User: The target is a cytochrome c domain-containing protein from Hyphomicrobiales.

Target sequence: MRVTIASIIAGSNAIVPAVHAQDIHEGRQLALEVCAVCHAVLTGQAQSPFAEAPSFEAVAAIPGMTAAALNVWLTAQDHPTMPNIVLSQTDVQDVSAYILSLRK

Starting binder: DLRRALENLARALGRGVDRDIRAALDRMRAALDATRADDEATRRYRRIYGILARAVDSGNYSSAILGQMAENVLANT

This is the structural model for those sequences.
Amino acid sequence: MRVTIASIIAGSNAIVPAVHAQDIHEGRQLALEVCAVCHAVLTGQAQSPFAEAPSFEAVAAIPGMTAAALNVWLTAQDHPTMPNIVLSQTDVQDVSAYILSLRK
Amino acid sequence: DLRRALENLARALGRGVDRDIRAALDRMRAALDATRADDEATRRYRRIYGILARAVDSGNYSSAILGQMAENVLANT
């Protein structure tokens, strides 16, 4: 009785990962284009263009800061000193990842 | 072209006239719909268009701040 080794060809249903989430490079780019109008967005920048806008480094250094907390903060509509802009969920995730990357 | 559309939108935002801003947004949308390219600059223009359009659509926006955002994209593309 011959045992034939059947080649199992697994169909390559490679799930292409969504282009997203949490892309620090995209978050940095968005920070420089949008957030930097008011915030200091780079490592080593202590002063924001607007005095009431904390630097991203200072935000990242807040004890207990998490991506979830930043998501809530960035989607809140009761932040009267920020422009009334609506970031996509992708943009919020990217910017949040970038901010947290500045934590020392 | 797409860059010219963003330049026109940035100028309209600098003037602060809502009707002109909305017209410039419409022209940029048309330019984006006509664009088949998927290079990095086109993706950045498409993203900033979405941000600016949503802010203007909210009806409560600072045209000067939005204009600076458009200028930042132009300076780096």

All structures and binding effects here are model predictions, not measurements.

What does R47Q do to the binder?

Reply: Arg47, on helix 3, forms salt bridges with the target's Glu26 and Glu33 and rests against its Leu30 and Asp91. The variant ranks about level with the start, which remains the current lead. Gln47 hydrogen-bonds to Asp91, perhaps offsetting the lost salt bridges.

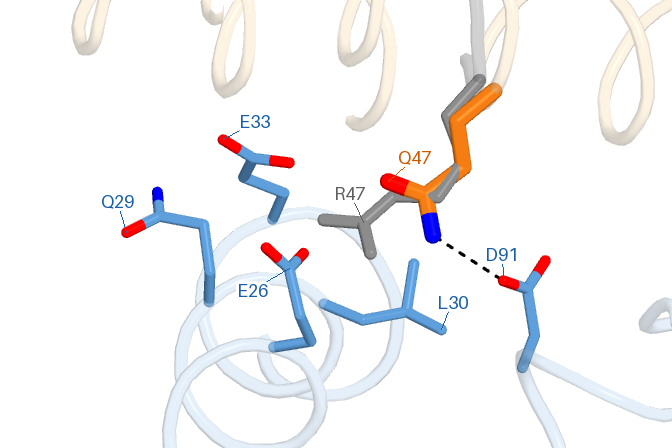
R47Q, with the old side chain gray, the new one orange, and target Glu26, Gln29, Leu30, Glu33 and Asp91 blue. Dashes in these pictures mark polar contacts in a single prediction; some don't hold up in repeat predictions, and the text doesn't count them.

User: And R47Y?

Reply: Replacing the same salt-bridging arginine with tyrosine is expected to reduce affinity sharply. Tyr47 finds no steady partner, and binder Ile51 and Ser58 lose their contacts with target Leu87 and Asn84. The rigid ring probably fits this acidic patch poorly.

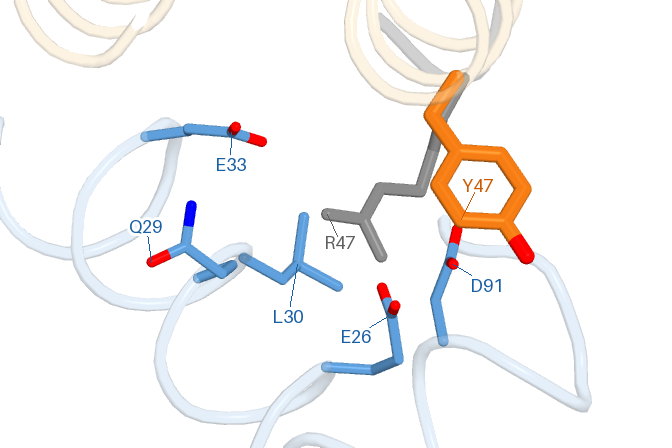
R47Y beside target Glu26, Leu30, Glu33 and Asp91.

User: What about N76R?

Reply: Asn76, on helix 4, has no stable target contact. The variant is predicted to bind better and becomes the current lead. Arg76 lies against target Leu32, and that packing may outweigh the like charge of target Arg28 nearby.

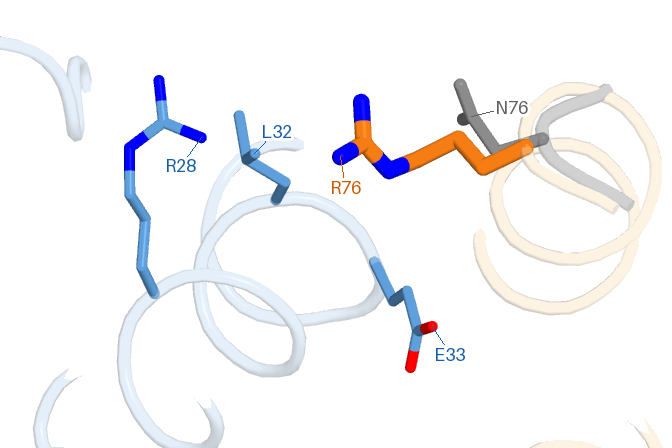
N76R with target Arg28, Leu32 and Glu33.

User: What if R76L follows?

Reply: Arg76 touches target Leu32, close to Arg28. The ranking hardly moves, so arginine stays. Leu76 also meets Leu32, suggesting that nonpolar contact matters more here than charge.

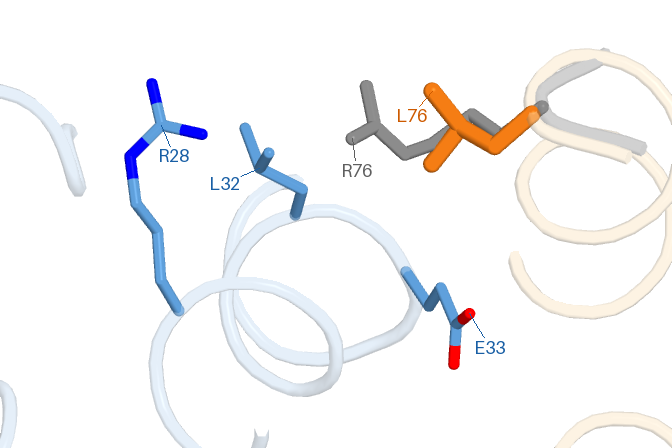
R76L with target Arg28, Leu32 and Glu33.

User: How does I51Q fare?

Reply: Ile51, on helix 3, sits against target Leu87. This variant ranks far lower. Gln51 hydrogen-bonds to the backbone of target Val86, but the Leu87 contact goes, as does a backbone hydrogen bond from binder Asn60 to target Asn84. A polar bond seems a poor substitute for hydrophobic packing here.

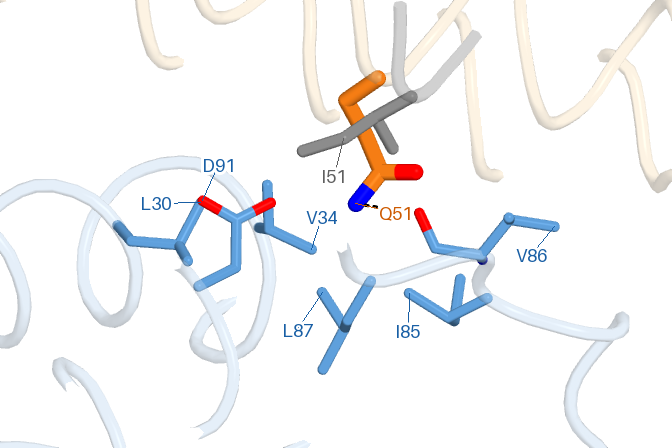
I51Q among target Leu30, Val34, Val86 and Leu87.

User: And R47E?

Reply: Arg47 pairs with target Glu26 and Glu33. With its charge reversed, the binder is predicted to bind far worse. It cannot be placed reliably, plausibly because the acidic patch repels glutamate.

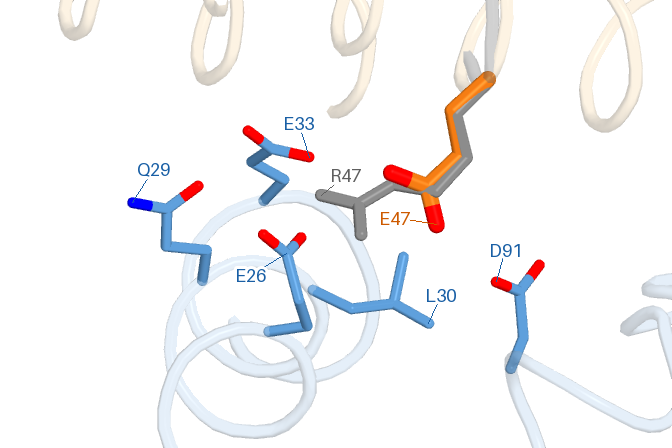
R47E overlaid on the earlier pose, near target Glu26, Glu33 and Asp91.

User: What does R44M do?

Reply: Arg44, on helix 3, touches target Gln29 and forms a salt bridge with Glu33. The change is expected to reduce affinity. Met44 only grazes both residues, and the missing charge is the likely cost.

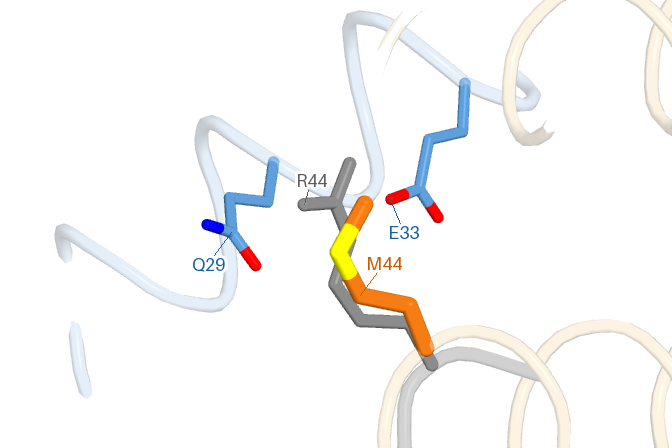
R44M with target Gln29 and Glu33.

User: How about D1S/S58T/R76L?

Reply: Asp1, in a loop, has no steady partner; Ser58, on helix 3, brushes target Asn84; Arg76 meets target Leu32 near Arg28. The variant ranks higher, and all three changes enter the current lead. Ser1 stays unengaged, Thr58 skims target Asn84 and Val86, and Leu76 contacts Leu32 and Glu33. Relieving charge repulsion may help, but R76L alone is neutral, so no single change earns the credit.

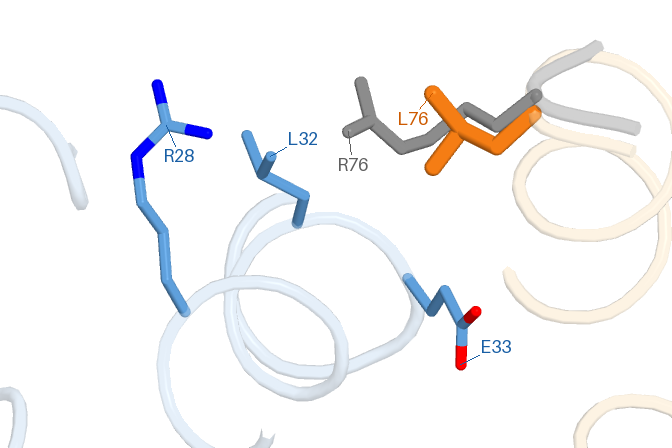
R76L beside target Arg28, Leu32 and Glu33.

User: What happens with I51D?

Reply: Ile51 leans on target Leu87. Predicted binding is far worse with aspartate, and no dependable pose emerges. A short, charged side chain is probably costly to bury against this hydrophobic surface.

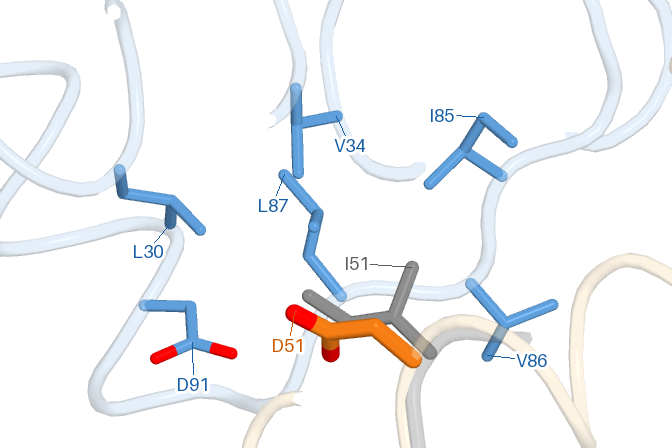
I51D overlaid on the earlier pose, near target Leu30, Val34, Leu87 and Asp91.

User: And R44Y/R47L/N60T?

Reply: In the current lead, Arg44 hydrogen-bonds to target Gln29, Arg47 bridges to target Glu26 and Glu33, and the loop residue Asn60 grazes target Asn84. This combination ranks far lower. Its placement is uncertain; losing both arginines is a plausible cause, though the changes cannot be separated.

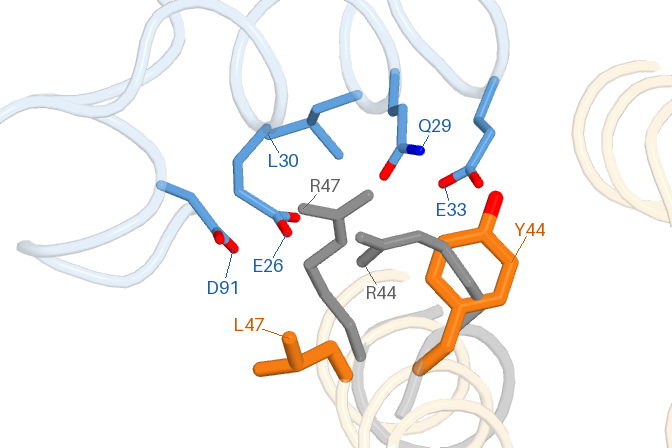
R44Y/R47L overlaid on the earlier pose, near target Glu26, Gln29 and Glu33.

User: What about I51T/R54Q/I65V?

Reply: Ile51 contacts target Leu87; Arg54, on helix 3, lies against target Val86 and hydrogen-bonds to its backbone; Ile65, on helix 4, meets target Pro83. A large drop in affinity is expected. The model settles on no clear arrangement. Shorter side chains may loosen the hold on this target loop, but each one's share is unknown.

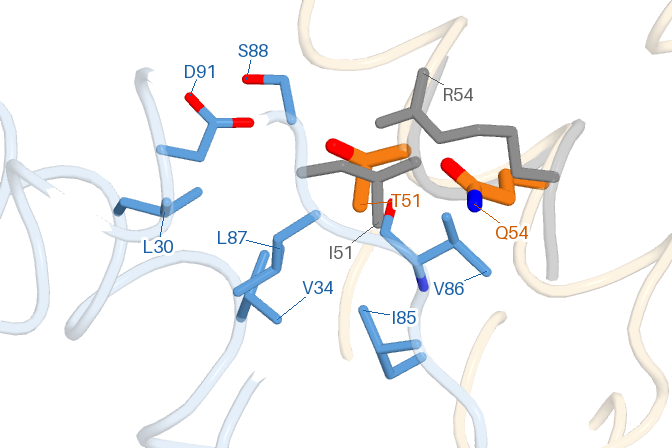
I51T/R54Q overlaid on the earlier pose, near target Val86, Leu87 and Ser88.

User: How does A55T do?

Reply: Ala55, on helix 3, scarcely reaches target Asn84 and Ile85. The change is expected to enhance affinity and joins the current lead. Thr55 hydrogen-bonds to the backbone of target Val86, while binder Arg54 gains contact with target Ser88. The added hydroxyl likely helps anchor the loop with little extra bulk.

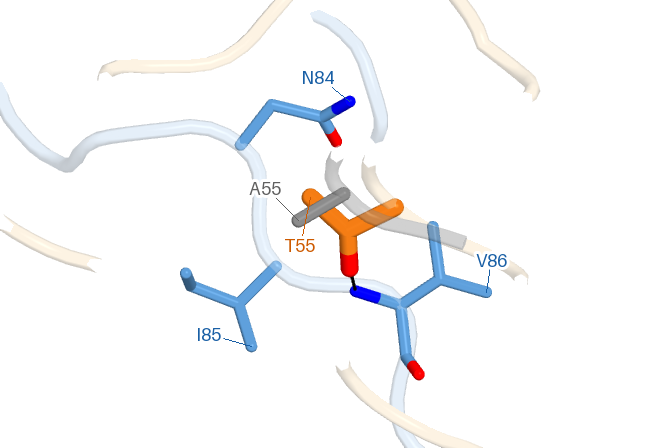
A55T with target Asn84, Ile85 and Val86.

User: And T55A/Q68R/V73F?

Reply: Thr55 bonds to target Val86, while Gln68 and Val73, on helix 4, touch target Val37 and Glu33 respectively. The variant ranks about the same and is not kept. Arg68 and Phe73 retain those partners, but Ala55 loses its bond. Binder Arg44 trades target Glu33 for His25 and Glu26, binder Ile51 gains target Val34, and binder Glu40 and Arg54 release target Gln29 and Ser88. Gains and losses may cancel.

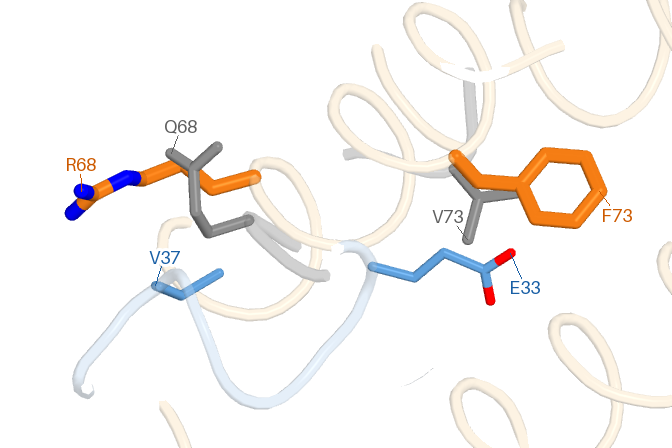
Q68R/V73F with target Glu33 and Val37.

User: What does N8D do?

Reply: Asn8, on helix 1, makes no lasting target contact. Predicted binding is essentially unchanged, and the current lead stands. Asp8 is also unengaged, presumably too distant to matter.

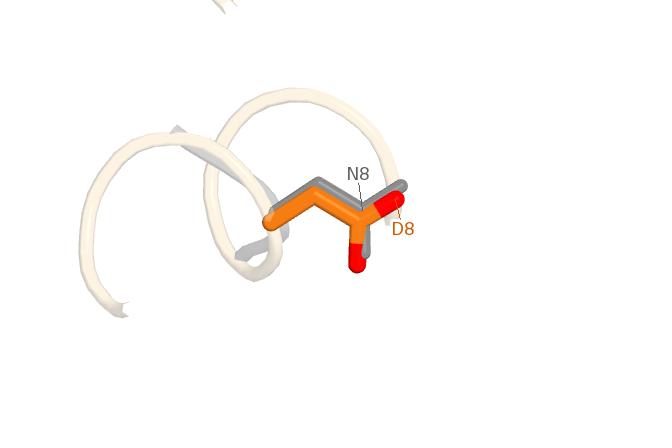
N8D, with no target residue near enough to draw.

User: How about E40D/N60R/L76R?

Reply: Glu40, on helix 3, hydrogen-bonds to target Gln29, Asn60's backbone bonds to target Asn84, and Leu76 touches target Leu32 and Glu33. The ranking is similar, so none of these changes carries forward. Asp40 loses its bond, Arg60 keeps the backbone one, and Arg76 meets Leu32 near target Arg28. Binder Arg44 adds a salt bridge to target Glu26, and binder Arg47 exchanges Glu33 for target Asp91 and Asp94. The acidic patch seems to offer alternative pairings.

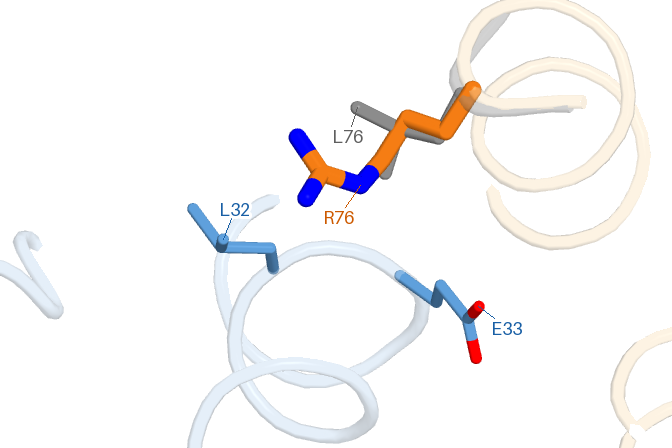
L76R with target Leu32 and Glu33.

User: And R47A?

Reply: Arg47 reaches target Glu26, Leu30, Glu33 and Asp91. The alanine variant is predicted to bind far worse. It has no trustworthy pose, probably because a methyl group can neither reach nor bond with those acids.

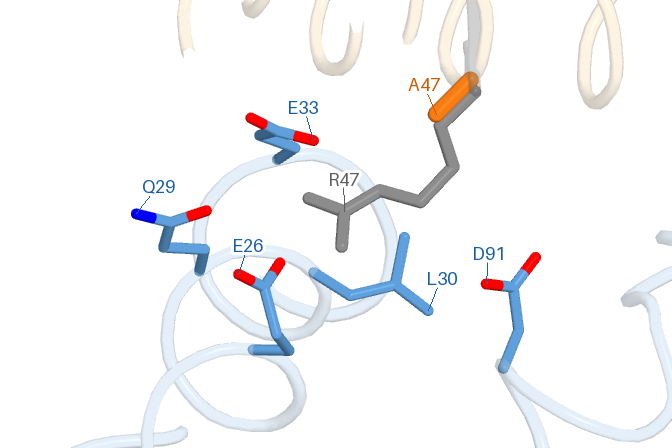
R47A overlaid on the earlier pose, near target Glu26, Leu30, Glu33 and Asp91.

User: What about R47M?

Reply: Arg47 combines salt bridges with packing against target Leu30 and Asp91. Methionine ranks far lower and leaves the binding arrangement unresolved. Since glutamine is tolerated in the starting binder, this position appears to need a polar tip as well as length.

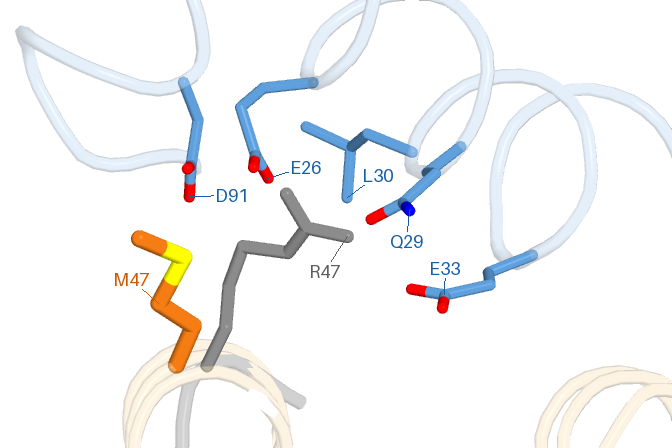
R47M overlaid on the earlier pose, near target Glu26, Leu30, Glu33 and Asp91.

User: Which design ranks highest, and what does this target want?

Reply: The best carries D1S/A55T/S58T/N76L and is predicted to bind far better than the start, with a confidently modelled interface.

Final binder: SLRRALENLARALGRGVDRDIRAALDRMRAALDATRADDEATRRYRRIYGILARTVDTGNYSSAILGQMAENVLALT

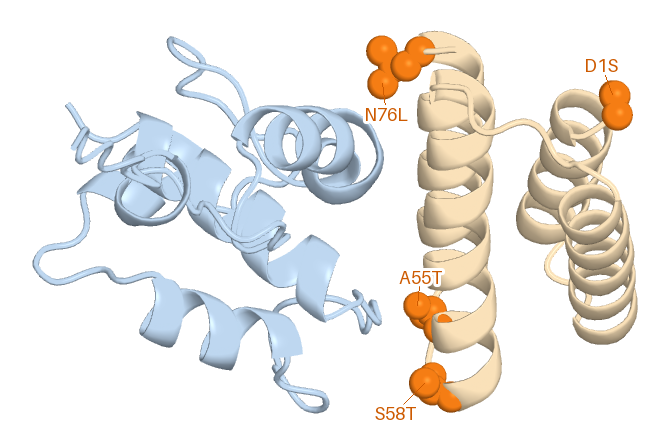
The final complex, with the target pale blue, the binder pale orange, and side chains that differ from the start as orange spheres.

The predictions favor an interface built on binder helices 3 and 4. Facing the target's acidic patch, they prefer arginine at 44 and a long, flexible hydrogen-bond donor at 47, either arginine or glutamine. Along the target loop from Pro83 to Ser88, they favor hydrophobic Ile51 against Leu87, with Arg54 and Thr55 bonding to the Val86 backbone. Position 76 suits leucine or arginine, both able to pack against target Leu32.

Other contacts are modelled but not tested singly: binder Thr58 and Asn60 bond to target Asn84, binder Ile65, Gln68 and Met69 cover target Pro83, Val37, Val34 and Ile85, and binder Asn72 and Val73 meet target Glu33.

The predictions argue against acidic, aromatic or purely nonpolar residues at 47, polar or charged ones at 51, and methionine at 44.